An aromatic ring marks this binding site: a phenylalanine on one of the target's helices, with leucines and acidic side chains nearby. The target is a putative nonribosomal peptide synthetase from Streptomyces, or possibly one domain of it, and the binder is an 89-residue minibinder. Every structure and binding outcome here is a computational prediction, and none comes from an assay.

Target sequence: MAERVRKIWAEVLEVTPESIDIHHGDFFELGGYSLLALQAIGRLLAEYGVGEIESVELEGALLNRLFDNPTAIGQAECLVAAGYGAGDA

Starting binder: SRVWSEAEIVDLVQRLLLHANAAVVAGREAKAARLVRDAKNFLRRNRRSLRLSPEGSAEIISAAGTVVGAVPSRRLSEAFKRLLRRILQ

Co-folded model of the target and the binder:
Amino acid sequence: MAERVRKIWAEVLEVTPESIDIHHGDFFELGGYSLLALQAIGRLLAEYGVGEIESVELEGALLNRLFDNPTAIGQAECLVAAGYGAGDA
Amino acid sequence: SRVWSEAEIVDLVQRLLLHANAAVVAGREAKAARLVRDAKNFLRRNRRSLRLSPEGSAEIISAAGTVVGAVPSRRLSEAFKRLLRRILQ
């Protein structure tokens, strides 16, 4: 789960996946900002096959979580809590 | 180094402003202001390098009109309104 988040973040932030610590790497300190966060979240939701209607609410939850805890593991935990990808981590 | 298409700009700004409006409704004033500021700064950085169509400009103005006047920062609200007027020109 968190590895997929790290891979997507690396693509969106244009850095190597190895430069992102999944537990401590802060999306905003790595050069992220709110629009890049939405792009990354959109790609995560598409990867897990989240429908368009459900994506609207889950995008908000993921964005809220990112502001509260801006780590890749935090995004993975939020997806698991929503019922997605529990066995992927 | 990132090059943004008109479709990407319109989509991301609209989504960001929708989340800002949701934050206003939820009483999360600081979050709403941060999201509006991020949208404004993104548009400002990209407005000269990207010629938005009349349709794209109208979509952004419509999305902004629902939230820009609702954020608690008068300075931010007025700055964004000035930017939107320039986008129409």

In the starting model, the binder's first helix lies against target L35, L38 and E59, its second reaches target S34 and F67, and its opening loop meets target L36 and Q39. Each mutant is compared with the parent sequence, meaning the best design so far. Replacements always refer to the binder.

## R2Q and H19W

Together, R2Q and H19W are predicted to impair binding. In the parent sequence, binder R2 hydrogen-bonds to target Q39, while binder H19 bonds to target E59 and rests against L38 and L63. The mutant cannot be placed reliably, so its contacts are unknown.

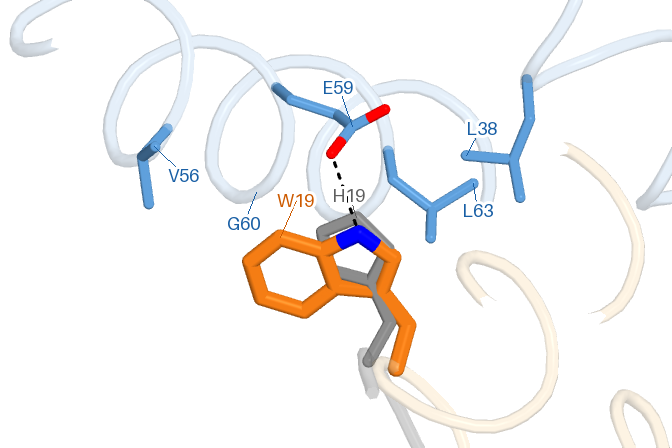
H19W near target L38, E59 and L63, with the old side chain gray, the new one orange and target residues blue. The close-ups each come from a single predicted structure, whose polar contacts are dashed; the text counts only contacts that most of the models share.

## K31R

K31R is predicted to stabilize the complex. Arginine keeps lysine's hydrogen bond to target N64 and its contact with F67, and adds a salt bridge to D68. Its broad, charged tip probably lets it serve both polar partners at once. The replacement is carried forward.

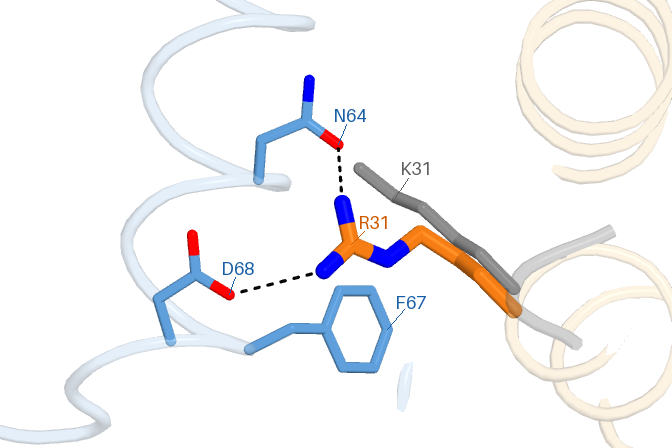
K31R beside target N64, F67 and D68.

## L16A and T66N

Combining L16A with T66N is predicted to improve binding greatly, and both are kept. On the first helix, leucine touched target S34, L35 and L38, whereas alanine reaches only L35. The smaller residue may let the binder settle better: binder D38 gains a hydrogen bond to the target S34 backbone, and binder R45 meets target Y33. Binder loop position 66 has no lasting contact either way.

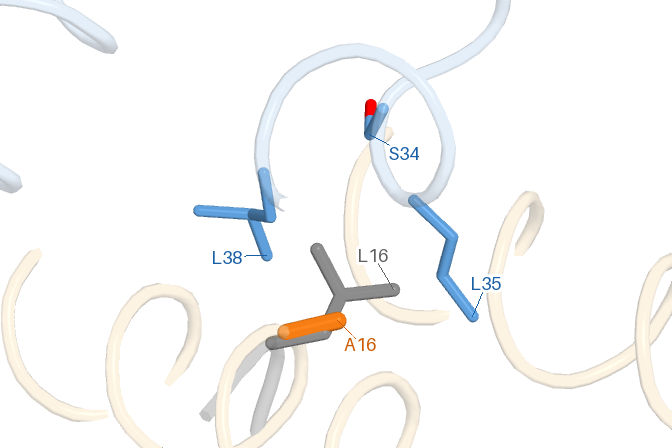
L16A facing target S34, L35 and L38.

## V13T and A39I

The mutant carrying V13T and A39I is predicted to stabilize the complex and becomes the parent sequence. These positions, on the first and second helices, only graze target L35 before and after, while binder L12 loses its contact with that leucine. The contacts do not explain the gain.

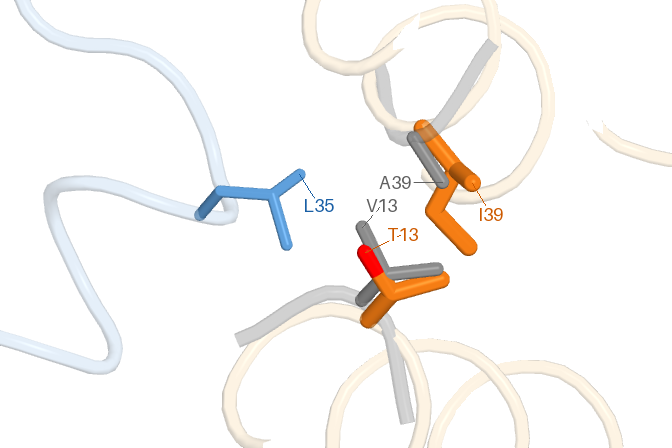
A39I and V13T around target L35.

## W4Y and E29V

W4Y with E29V is predicted to destabilize the complex severely. The loop tryptophan lay against target L36 and Q39; tyrosine offers just a hydrogen bond to Q39. Binder position 29 stays out of contact. Lost nonpolar coverage may outweigh the new contacts of binder D38 and R45 with target Y33.

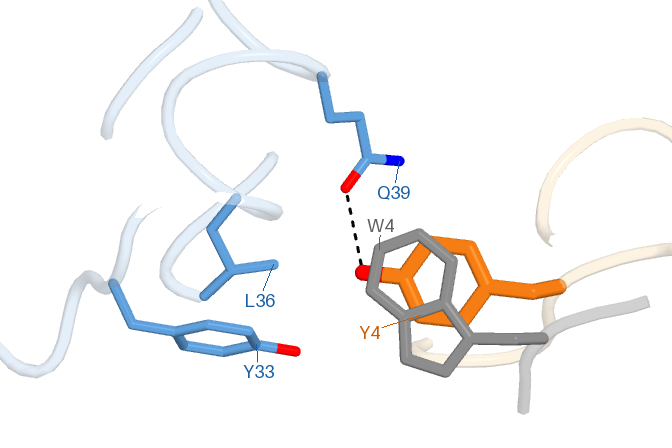
W4Y near target Y33, L36 and Q39.

## A16L

Restoring leucine with A16L is predicted to impair binding sharply. It again touches target S34 and L38 as well as L35, and binder L12 recovers its contact with target L35. More contact is not necessarily a better fit: this lone replacement suggests that leucine crowds a spot suited to alanine.

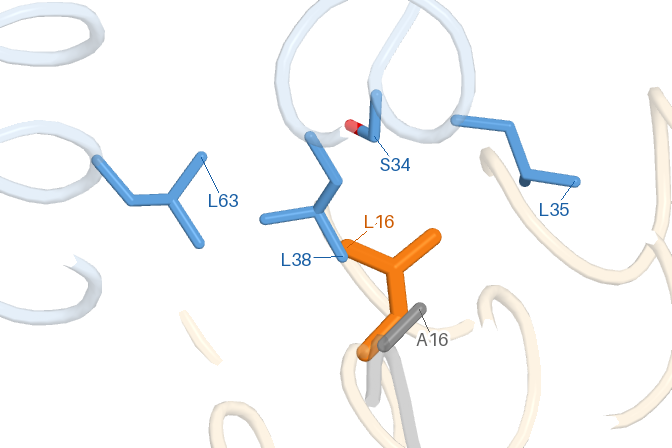
A16L among target S34, L35, L38 and L63.

## R2W and D38Y

R2W plus D38Y is predicted to destabilize the complex greatly, and no dependable arrangement emerges. In the parent sequence, binder R2 bonds to target Q39, and binder D38 to both the side chain and backbone of target S34. A bulky tyrosine probably cannot reproduce that close polar fit, though either replacement could contribute.

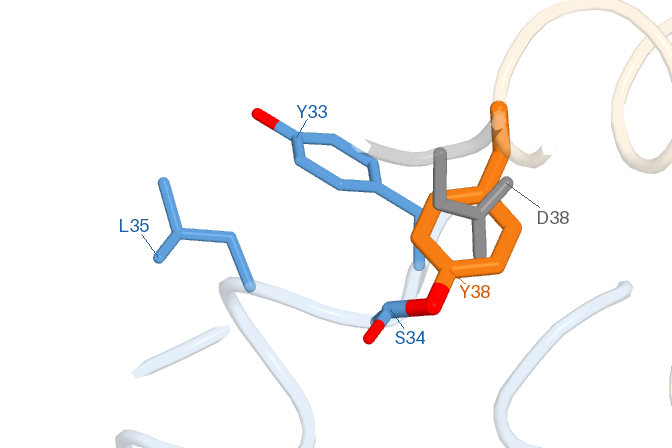
D38Y beside target Y33, S34 and L35.

## S1F and F42I

Pairing S1F with F42I is predicted to impair binding heavily. Binder F1 gains a hydrogen bond to target E14 through its own backbone, I42 still touches target Y33 and L35, and binder W4 also reaches that leucine. However, binder R15 and H19 stop nestling against target L38, which may signal a poorer seat for the first helix.

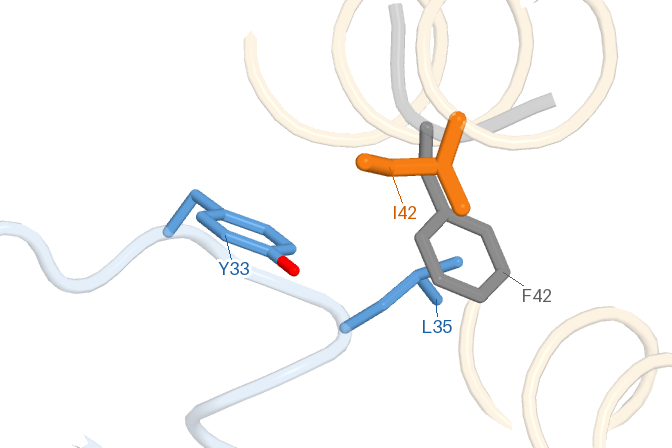
F42I against target Y33 and L35.

## H19R and D38I

H19R and D38I together are predicted to destabilize the complex markedly. They replace the binder's hydrogen-bond partners for target E59 and S34, and isoleucine's side chain cannot form such bonds at all. The mutant's placement is too uncertain to describe new contacts.

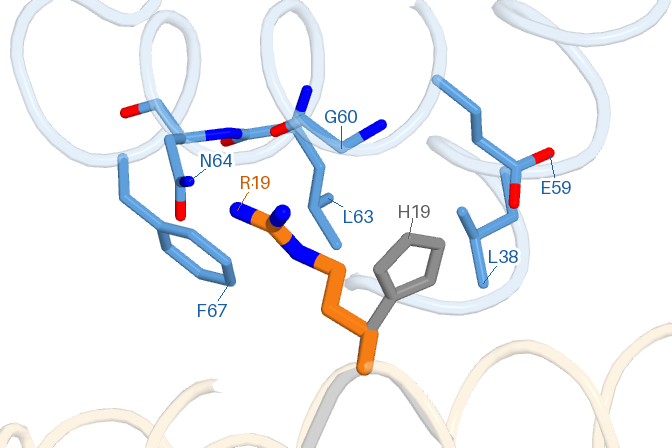
H19R, overlaid on the parent sequence's bound position, near target L38, E59 and L63.

## R2F and R31N

With R2F and R31N, the mutant is predicted to impair binding substantially. Phenylalanine gives up the hydrogen bond to target Q39 and only brushes E14, Q39 and R43. The short, neutral asparagine still touches target F67 but loses the links to N64 and D68. Either polar loss could matter.

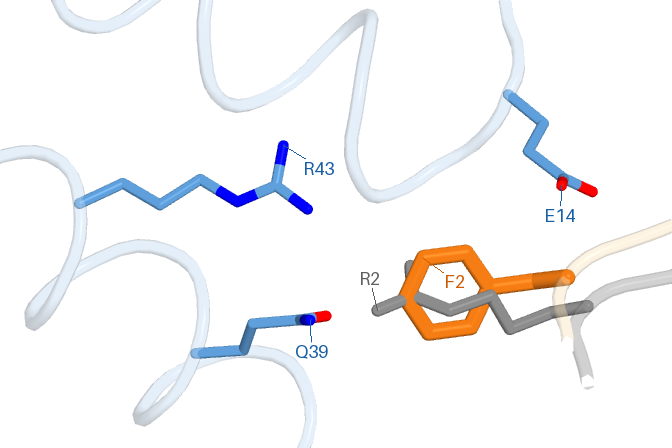
R2F near target E14, Q39 and R43.

## T13F and H19W

T13F alongside H19W is predicted to destabilize the complex strongly. Phenylalanine makes fuller contact with target L35, but tryptophan lies against target G60, L63 and F67, abandoning histidine's contact with L38 and hydrogen bond to E59. Added aromatic surface seems a poor exchange for that bond.

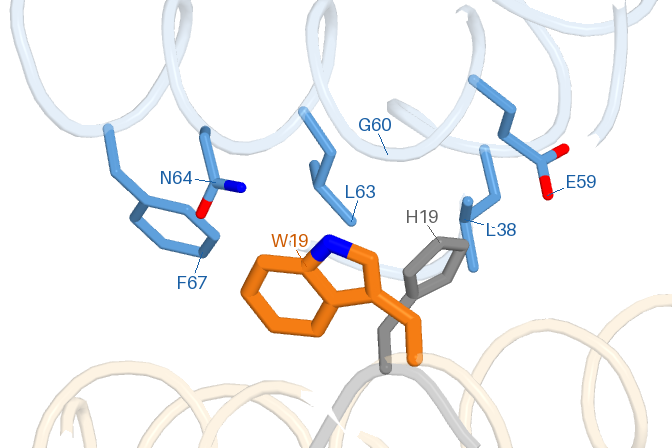
H19W among target L38, E59, G60, L63 and F67.

## R15E and L35E

Two acidic replacements, R15E and L35E, are predicted to impair binding severely. Binder R15 formed a salt bridge with target E59 and a hydrogen bond to the L38 backbone. The binder now sits differently, with E15 bonding to target S34 and binder position 35 moving from target F67 to Y33. Repulsion from target E59 may contribute.

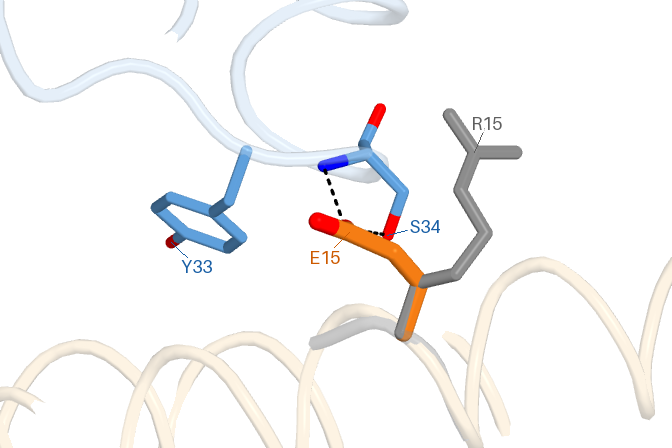
R15E near target Y33 and S34, with the old binder overlaid on the new arrangement.

## R2E and H19M

R2E combined with H19M is predicted to destabilize the complex greatly. Glutamate loses the hold on target Q39. Methionine still touches target L38, E59 and L63 but makes no hydrogen bond, and binder R15 no longer rests against target L38. Filling histidine's space may not be enough.

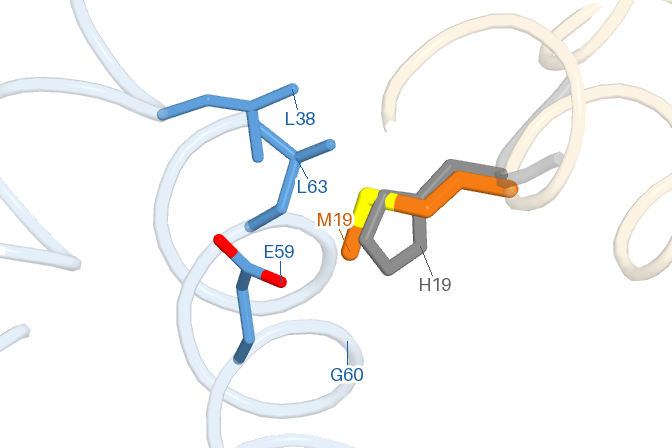
H19M beside target L38, E59 and L63.

## W4T

On its own, W4T is predicted to impair binding sharply. Threonine loses tryptophan's contacts with target L36 and Q39. New links from binder E8 to target Q39, and from binder D38 and R45 to target Y33, do not compensate. As with the tyrosine mutant, the large ring appears hard to replace.

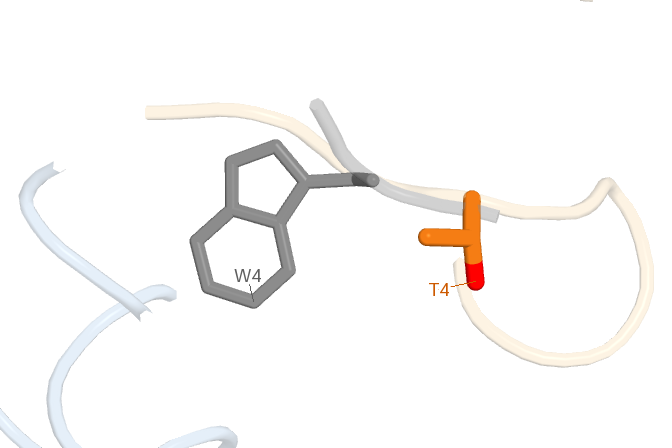
W4T, with the old binder overlaid on the new arrangement and no target residue close enough to draw.

## L35T

L35T is predicted to leave binding essentially unchanged. This second-helix position trades nonpolar contact with target F67 for contact and a hydrogen bond with target S34, apparently an even exchange. The parent sequence keeps its leucine.

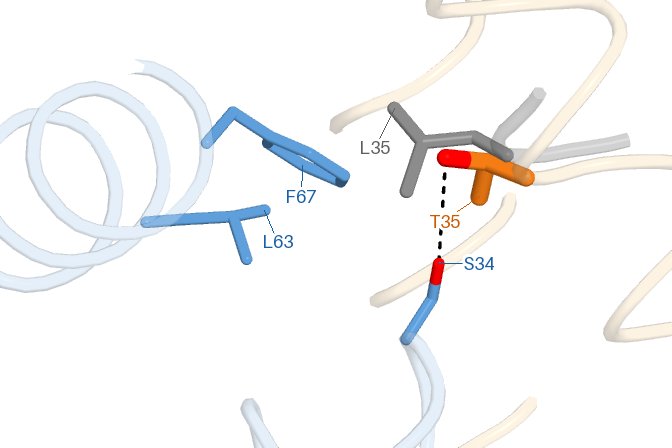
L35T near target S34, L63 and F67.

## R2L and R15I

The pair R2L and R15I is predicted to destabilize the complex severely. Leucine loses the bond to target Q39. Isoleucine still touches target L38 but can neither bond to its backbone nor pair with E59. New hydrogen bonds, from the binder's opening backbone to target E14 and from binder R28 to target N64, seem insufficient.

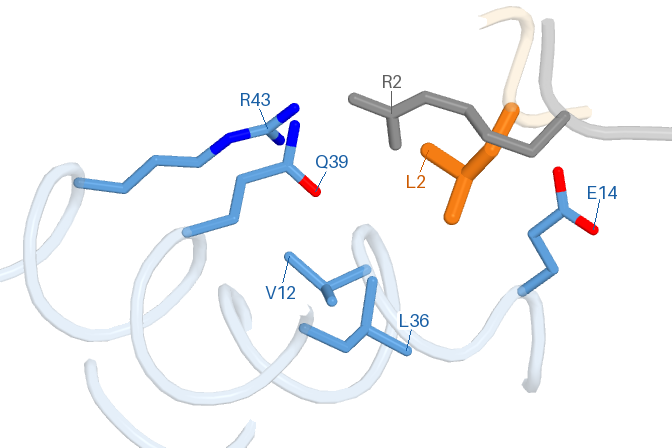
R2L near target E14, L36 and Q39.

## D38L

D38L alone is predicted to impair binding greatly, leaving no trustworthy bound structure. Leucine is branched like aspartate but lacks the oxygens that bond to target S34. This isolates the position and suggests that the same polar fit was missed in the tyrosine and isoleucine mutants.

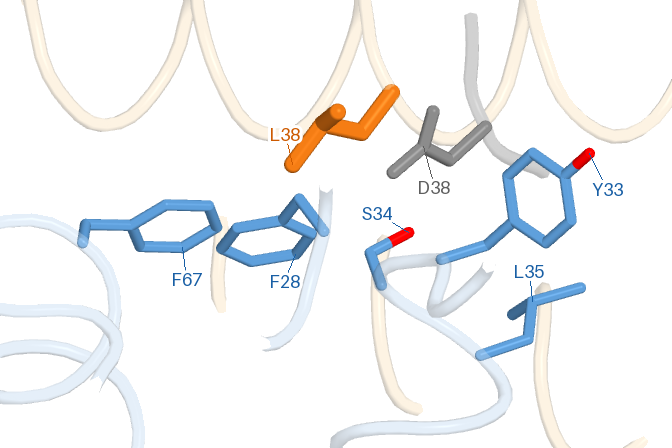
D38L among target Y33, S34, L35 and F67.

## H19N

H19N is predicted neither to stabilize nor to destabilize the complex appreciably, so histidine stays. Asparagine loses contact with target L38 but retains L63 and the hydrogen bond to E59. Tryptophan, arginine and methionine, each tried with a second replacement, showed no such bond, hinting that it matters more than bulk.

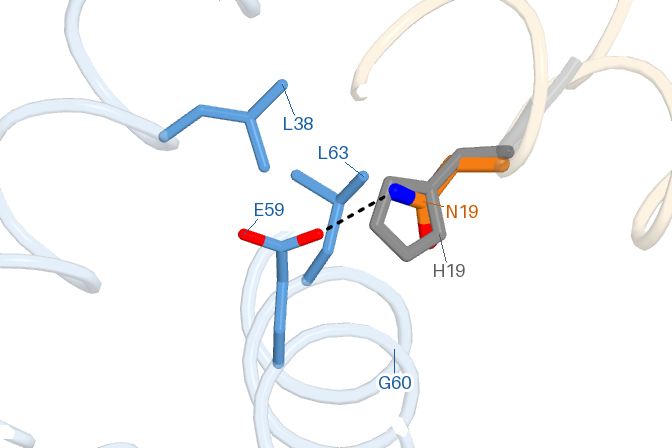
H19N beside target L38, E59 and L63.

## R15A and I39M

R15A with I39M is predicted to impair binding drastically. Alanine lacks the reach and charge that arginine used at target L38 and E59, while binder I39 only skimmed target L35. That makes R15A the likelier cause, although the mutant cannot be positioned with confidence.

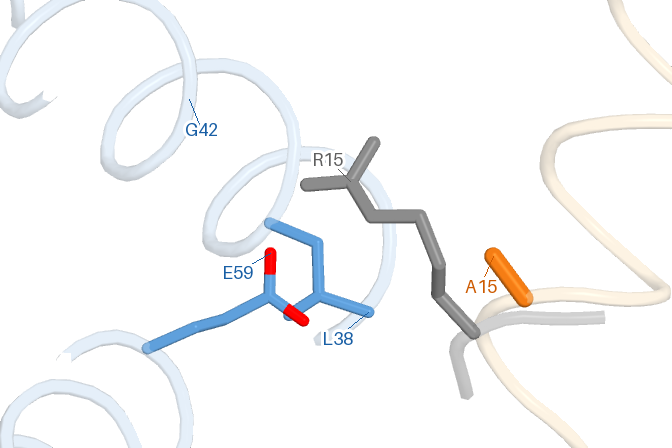
R15A, overlaid on the parent sequence's bound position, near target L38, G42 and E59.

## What this target wants

The best design carries V13T, L16A, K31R, A39I and T66N, which together are predicted to improve binding greatly over the start, with a confidently modelled interface.

Final binder: SRVWSEAEIVDLTQRALLHANAAVVAGREARAARLVRDIKNFLRRNRRSLRLSPEGSAEIISAAGNVVGAVPSRRLSEAFKRLLRRILQ

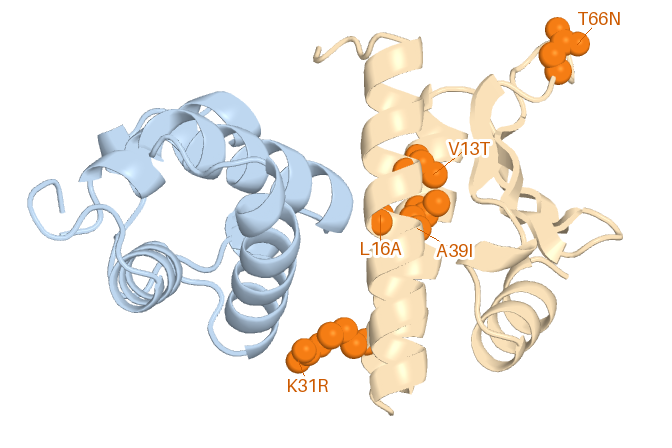
The final complex, with the target pale blue, the binder pale orange and side chains that differ from the start as orange spheres.

The predictions favor well-placed polar groups around the target's leucines and F67. On the binder, that means aspartate at 38 for target S34, arginine at 31 for target N64 and D68, and probably arginine at 15 for target E59 and the L38 backbone. Binder position 19 suits a compact hydrogen-bonding residue, histidine or asparagine. Binder R2 may help at target Q39, but it was never replaced alone.

Among the binder's nonpolar residues, the predictions favor a large tryptophan at 4, a small alanine at 16 and, less certainly, phenylalanine at 42, while position 35 accepts leucine or threonine. They argue against shrinking position 4, crowding position 16, removing the positive charge at 15 or 31, and trading the hydrogen bonds at 19 or 38 for hydrophobic bulk.